Editing a minibinder against a DUF1642 domain containing protein

The surface that this 83-residue minibinder covered on its target, a DUF1642 domain containing protein, was mostly helical. Aromatic and aliphatic side chains lay among acidic ones, and loops contributed lysines and further contact points.

Target sequence: MKKITKEYVKGTKSYKQLTGEVSPTVPGCVAKWFEENKTDLEVSIWRYIYNFDAHEEEPTDFYNFMNSYDNKPVETLIMMQCGYYIEKEVE

Starting binder sequence: ESELIRKLAEGIGAGSLKILVKIGVEDPKLYEEAKKAMKEALISRLKEKLPPENWEFAEKDVNKIFDLLDEQVEELRKKKAAQ

Computed backbone of the complex, before any changes:
């Protein structure tokens, strides 16, 4: 039986921080990308789309996140600036 | 066209935004209609989830992303016209 835990990360904005059900919960690959790109997030999102063909040729777990409409990736990344949870798998 | 715009606005990710850029090169009027619908849907969904204190930054981020797409589309239009 797999066990899932969550680690909360405070946001980078001075606006009201989100917690609980309204705050995004994301896998580690998304959290890693966000932390590497959060300083200029909107430009980084645009750059990812600009280079989409290259990412499609070498699909990563982050590519699958960004390519899945069900993940609502653009709004999720924007919301992570107000705090988010990292999903941790414990076996 | 109306169904395409609805589908693009329902889920905004890398694939749908790439499609929007392609539309921008081929059909500028449709681009403006689709962009408006997608931007409005994204902002609306963010406002449903964010407290009002956070709305201004969220709108700014969304607007900047689409402004960058406008610049990309304009660059591609110029390259196509130069061929």

At the start, the binder's second helix rested against target Ile49, Phe52 and Met66, and its third covered target Glu75, Ile78 and Met79. Its fourth ran from target Tyr15 and Gln81 past Glu42 to Trp46 and Tyr50. All structures and binding effects here are computed, not measured, and may be mistaken. Each design was made from, and compared with, the best one so far, called the template.

1. G15R, in the second helix, was predicted to bind more tightly than the starting design. Binder Gly15 had only grazed target Phe52 and Asn67. The arginine lay against both, formed a salt bridge with target Glu56 and hydrogen-bonded to target Tyr63 and Asn67. A long aliphatic stem with a positive, hydrogen-donating tip probably suited this mix of aromatic and polar groups. Elsewhere, binder Ile12 gained a backbone hydrogen bond with target Val74, and binder Glu53 a salt bridge with target Lys16. This design became the template.

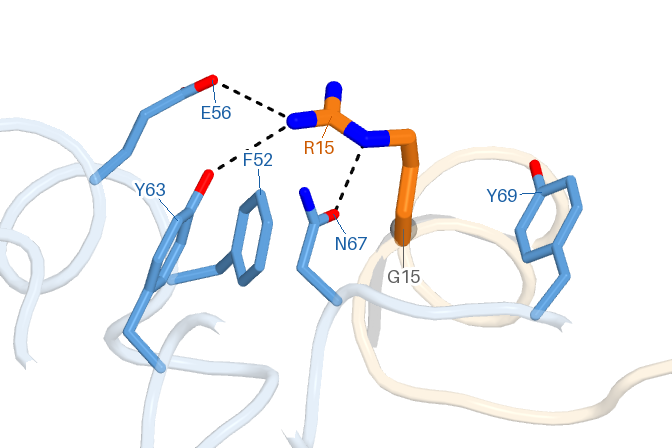
G15R with target Phe52, Glu56, Tyr63, Asn67 and Tyr69, showing the old side chain in gray, the new one in orange and target residues in blue. Only one of the repeated predictions is pictured each time, with dashes for its possible hydrogen bonds; only those that persist from model to model count as bonds in the text.

2. R15T+Q72I was expected to be a weaker binder. Threonine kept a hydrogen bond to target Asn67 but no longer reached Phe52, Glu56 or Tyr63. In the fourth helix, binder Ile72 still touched target Tyr50 and replaced the glutamine's hydrogen bond to Trp46 with nonpolar contact. Losing the arginine's reach was a plausible cause, although the edits were not separated. Neither was kept.

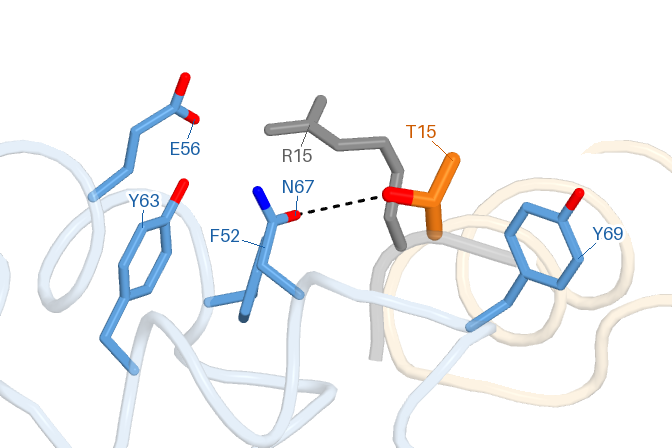
R15T beside target Phe52, Glu56, Tyr63, Asn67 and Tyr69.

3. S16L, in the second helix, was predicted to be severely damaging. Binder Ser16 had sat against target Tyr69, and with leucine there the binder could not be placed reliably on the target. That left no new contacts to inspect, but the spot may have had too little room for a larger, branched side chain. Serine stayed.

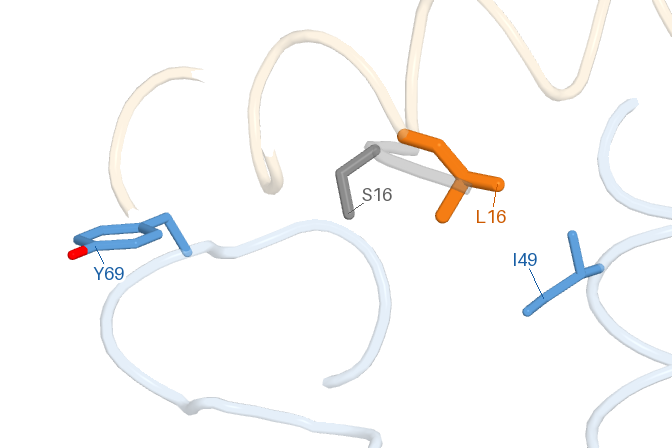
S16L with target Ile49 and Tyr69, the variant overlaid on the template's pose.

4. A58R+D61M, both in the fourth helix, gave a predicted loss. Binder Ala58 had made a backbone hydrogen bond to target Tyr15, whereas the arginine leaned on target Ile78. Binder Asp61 had hydrogen-bonded to target Tyr15 and Gln81 while sitting near the like charge of Glu42. Methionine removed that charge and touched target Leu41, Ile78 and Gln81, but gave up the bonds. Binder Asn54 also lost its hydrogen bond to the backbone of target Lys16. The added packing apparently did not repay these polar losses, and the template stood.

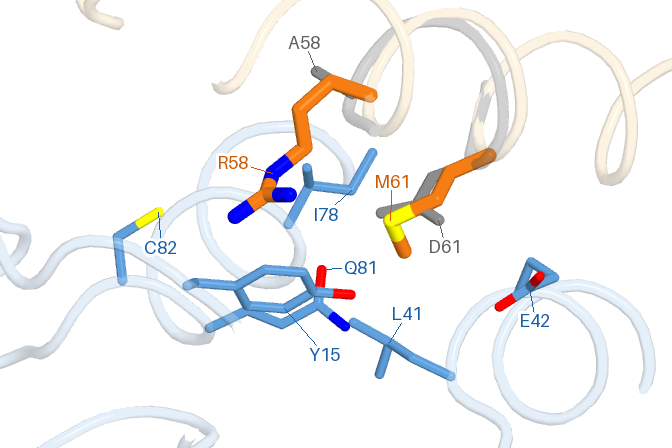
A58R+D61M among target Tyr15, Leu41, Glu42, Ile78, Gln81 and Cys82.

5. With D61E alone, the modelled interface deteriorated sharply. The aspartate's hydrogen bonds to target Tyr15 and Gln81 disappeared, the glutamate found no stable partner, and the binder shifted on the target. The links from binder Ile12 to target Val74 and from binder Glu53 to target Lys16 went too. One extra methylene probably spoiled the hydrogen-bond geometry while retaining a charge unwelcome near target Glu42. The edit was discarded.

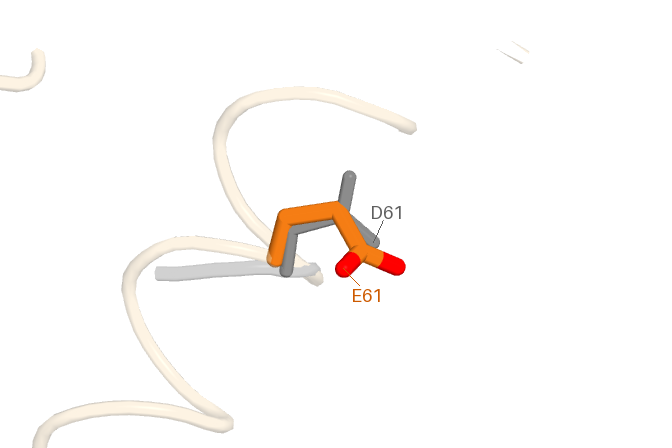
D61E, with the template binder overlaid on the variant's pose.

6. K49H+D61F was predicted to bind more weakly. In the third helix, histidine rested on target Met79 as the lysine had. Binder Phe61 spread across target Leu41, Glu42, Ile45, Ile78 and Gln81, but its ring could not make the aspartate's hydrogen bonds. As with methionine, this suggested that well-placed polar bonds mattered more here than broad contact, though the histidine may have shared the blame. Both edits were dropped.

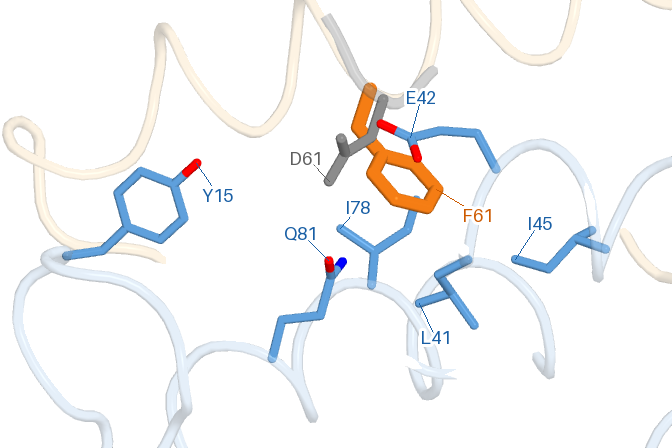
D61F with target Tyr15, Leu41, Glu42, Ile45, Ile78 and Gln81.

7. L42H+L50H brought a large predicted loss. Binder Leu42, in the third helix, had lain against target Glu75, which the histidine hardly reached. In the following loop, binder His50 kept the leucine's contact with target Met79 and added Leu18. Between them, binder Leu46 came away from target Ile78, and the salt bridge to target Lys16 also broke. Polar rings may have fitted poorly where leucines had seated this helix and loop. The template kept both leucines.

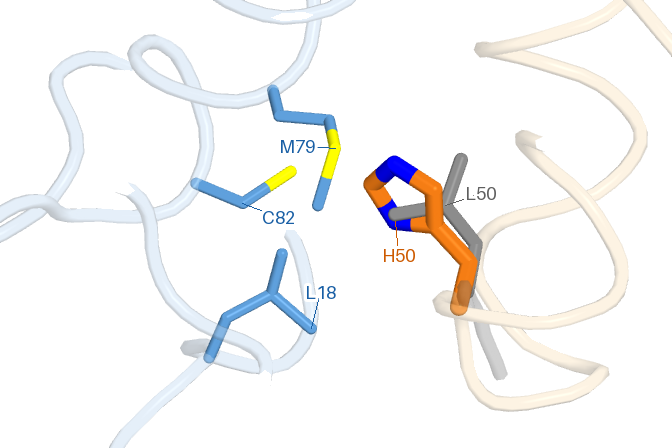
L50H next to target Leu18, Met79 and Cys82.

8. K49E+N54S was predicted to be damaging. Binder Glu49 still met target Met79 but put a negative charge near target Glu75. In the fourth helix, binder Asn54 had contacted target Tyr15 and Lys16 and hydrogen-bonded to the latter's backbone, while the shorter serine only brushed target Ser14 and Cys82. Charge repulsion, a looser hold on the target loop, or both could explain the result. Neither edit was carried forward.

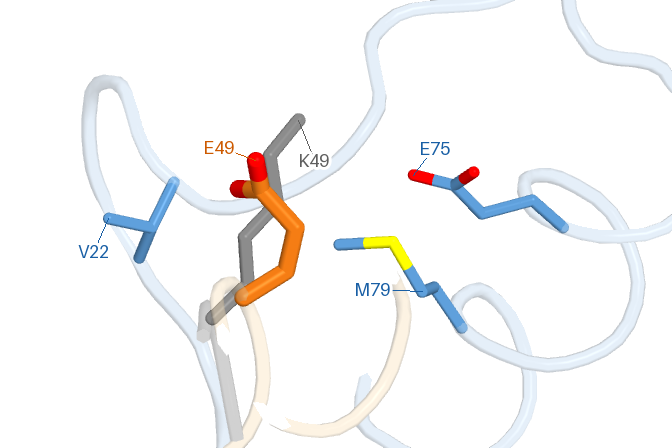
K49E near target Val22, Glu75 and Met79.

9. G13V+K18I was expected to be a far weaker binder. Binder Gly13, in the loop before the second helix, had lightly touched target Met66, Pro73 and Val74. Binder Lys18, within that helix, had lain on target Phe52 and formed salt bridges with Asp53 and Glu56. No trustworthy arrangement of the new complex emerged. Valine may have crowded or strained the loop, and isoleucine cannot pair with acidic groups, so either could have been responsible. The template was unchanged.

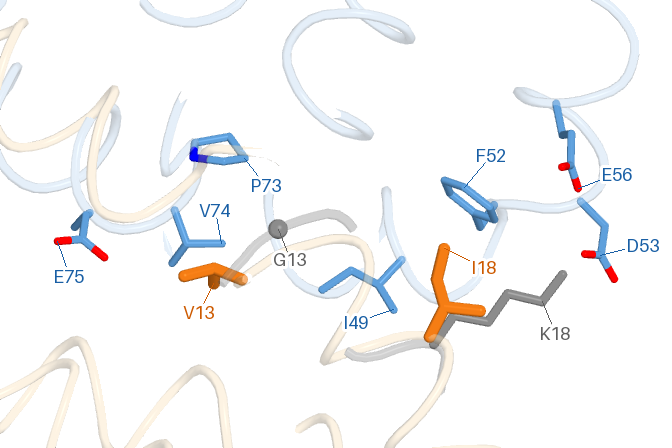
G13V+K18I overlaid on the template's pose, with target Phe52, Asp53, Glu56, Pro73 and Val74.

10. For R15H+L68I, the prediction was much weaker binding. Histidine reduced the arginine's network to a faint contact with target Asn67. In the fourth helix, binder Ile68 kept the leucine's contacts with target Val43 and Trp46 and added Glu42. However, binder Ile65 lost target Ile45, and binder Gln72 lost target Trp46 and Tyr50. Both regions may therefore have contributed, and both edits were set aside.

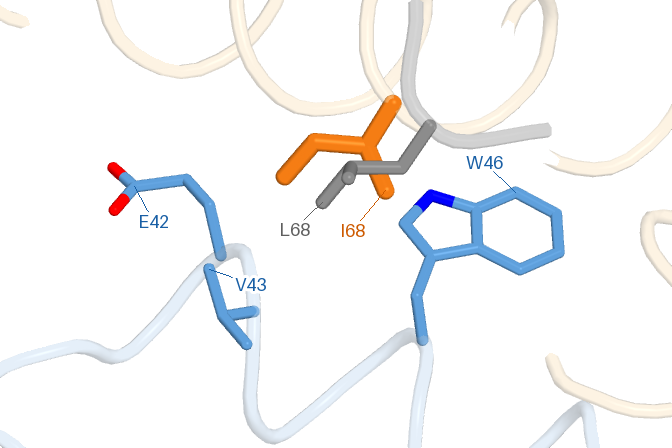
L68I against target Glu42, Val43 and Trp46.

11. G13I+L69V was predicted to be highly damaging. The template's Gly13 had skimmed the target around Pro73, and its Leu69, in the fourth helix, had touched target Trp46. The variant's placement was too uncertain to read contacts from. A beta-branched residue at binder position 13 had again accompanied such a result, hinting that the loop needed glycine's size or flexibility, though neither design isolated it. These edits were not kept.

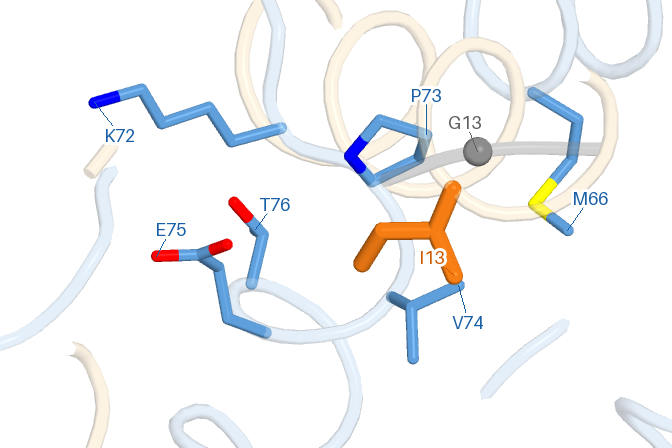
G13I overlaid on the template's pose, with target Met66, Lys72, Pro73, Val74, Glu75 and Thr76.

12. With E10W+L69M, the modelled interface deteriorated. Binder Glu10, in the first helix, had made only slight contact with target Lys72, whereas tryptophan covered target Tyr69, Asp70 and Lys72. Binder Met69 retained little of the leucine's contact with target Trp46. That loss may have outweighed anything gained by laying a large ring on a rather polar patch, but the contacts did not settle it. The template remained.

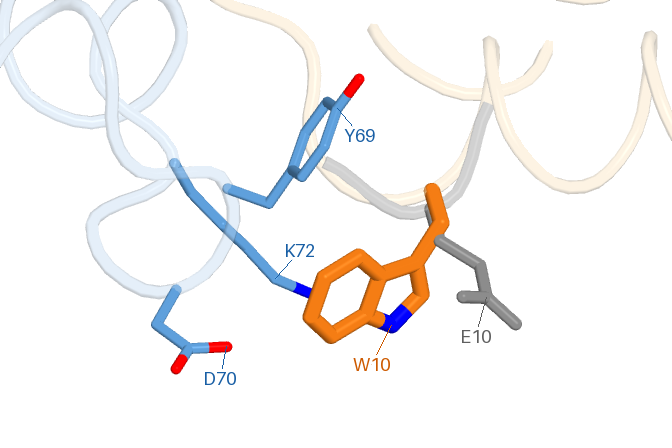
E10W beside target Tyr69, Asp70 and Lys72.

13. E10D+I65Q was predicted to bind far more weakly. Binder Glu10 had been marginal at the interface, while binder Ile65, in the fourth helix, had nestled against target Glu42 and Ile45. The variant had no dependable docked position. A polar amide in place of a hydrophobic interface residue seemed the likelier cause, although aspartate is also a poorer helix former than glutamate. Neither edit was retained.

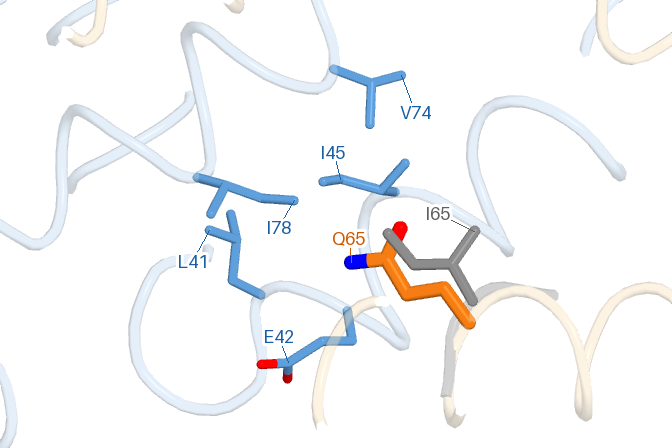
I65Q overlaid on the template's pose, with target Leu41, Glu42, Ile45, Val74 and Ile78.

14. F57N+D61N, both in the fourth helix, was predicted to be advantageous. Binder Asn57 kept the phenylalanine's contact and backbone hydrogen bond with target Tyr15, and exchanged simple contact with target Ser14 for a hydrogen bond to its backbone. Binder Asn61 preserved the bonds to target Tyr15 and Gln81, added one to Glu42, and lay against Glu42 and Ile78. Asparagine has aspartate's reach but is neutral and can donate hydrogen bonds, so it probably turned a repelling neighbor into a partner. The credit belonged to the pair, which joined G15R in the new template.

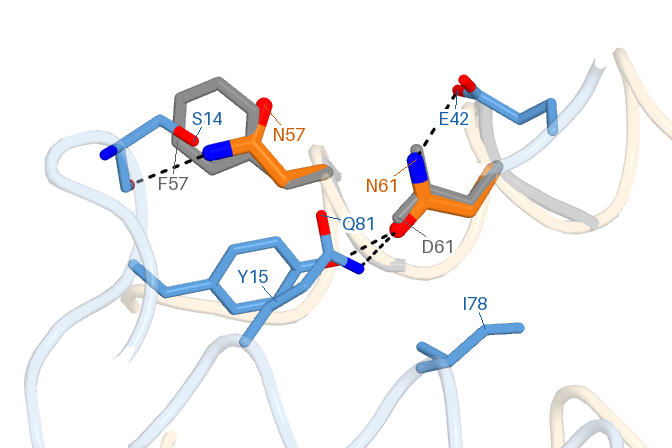
F57N+D61N with target Ser14, Tyr15, Glu42, Ile78 and Gln81.

15. I65V was predicted to be tolerated, leaving binding about level with the template. Valine stayed against target Glu42 but no longer reached Ile45, and binder Leu69 lost contact with target Trp46. Set beside the design containing I65Q, this suggested that nonpolar character mattered more here than exact size. With no clear gain, the template kept isoleucine.

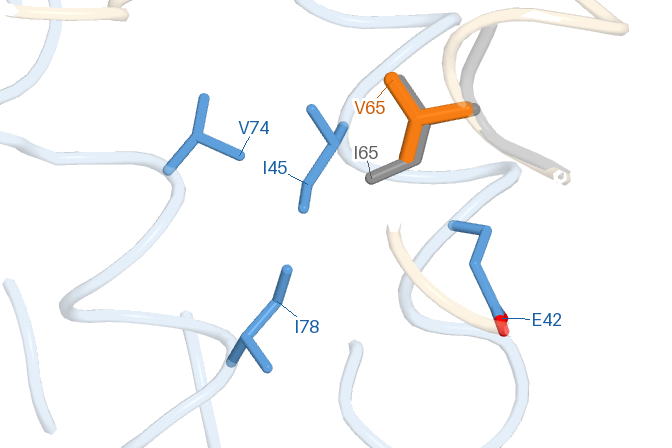
I65V among target Glu42, Ile45, Val74 and Ile78.

16. E1M+Q72L was expected to be a stronger binder. Neither glutamate nor methionine at the binder's N-terminus made lasting contact with the target. Binder Leu72 stayed on target Tyr50 and gave up the glutamine's hydrogen bond to Trp46. Nearby, binder Leu68 gained contact with target Glu42, and binder Leu69 moved from target Trp46 to Ile49. Leucine favors helices and may have suited this aromatic patch, but the contacts did not clearly explain the gain, and E1M could have contributed. Both edits were kept.

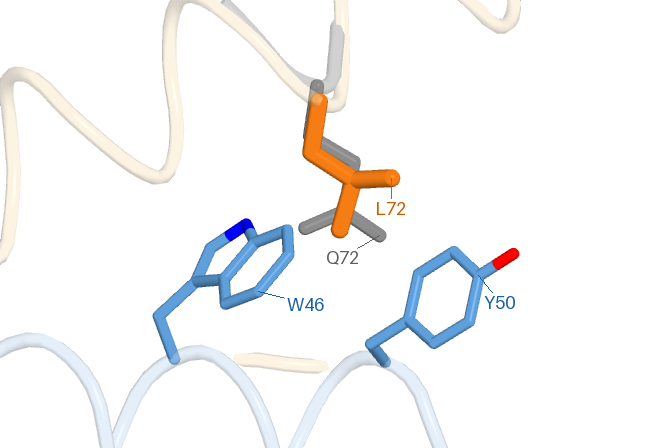
Q72L beside target Trp46 and Tyr50.

The best design overall was that of paragraph 16, carrying E1M+G15R+F57N+D61N+Q72L. It was predicted to bind far more tightly than the starting binder, and its interface was modelled with confidence.

Final binder sequence: MSELIRKLAEGIGARSLKILVKIGVEDPKLYEEAKKAMKEALISRLKEKLPPENWENAEKNVNKIFDLLDELVEELRKKKAAQ

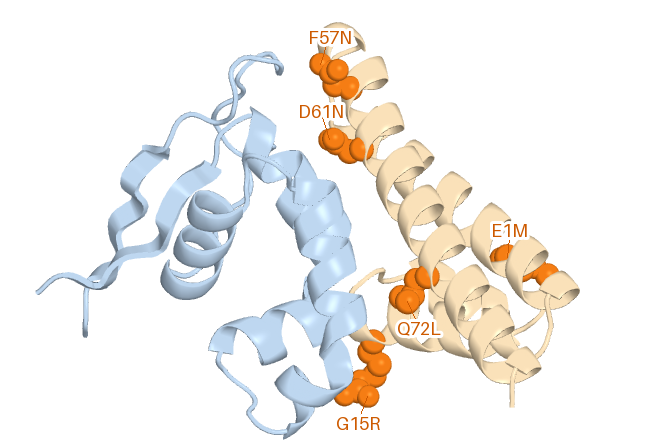
The whole final complex, with the target in pale blue, the binder in pale orange and the side chains that differ from the start as orange spheres.

Against this target, the predictions favored polar side chains of suitable reach in two regions. One was binder position 15, where arginine extended to target Glu56, Tyr63 and Asn67. The other was binder positions 54, 57 and 61, where asparagines hydrogen-bonded to the target loop from Ser14 to Lys16 and to Glu42 and Gln81. Around these, the favored design used aliphatic side chains: binder Leu42, Leu46 and Leu50 over target Glu75, Ile78 and Met79, and binder Ile65 (or valine), Leu68, Leu69 and Leu72 along the target helix from Glu42 to Tyr50.

The clearest things to avoid, each predicted from a single edit, were leucine in place of the small binder Ser16 and glutamate at binder position 61. Paired edits argued less directly against branched residues at binder position 13, shorter ones at 15 or 54, histidines at 42 and 50, an acid at 49, hydrophobic ones at 61 and a polar one at 65.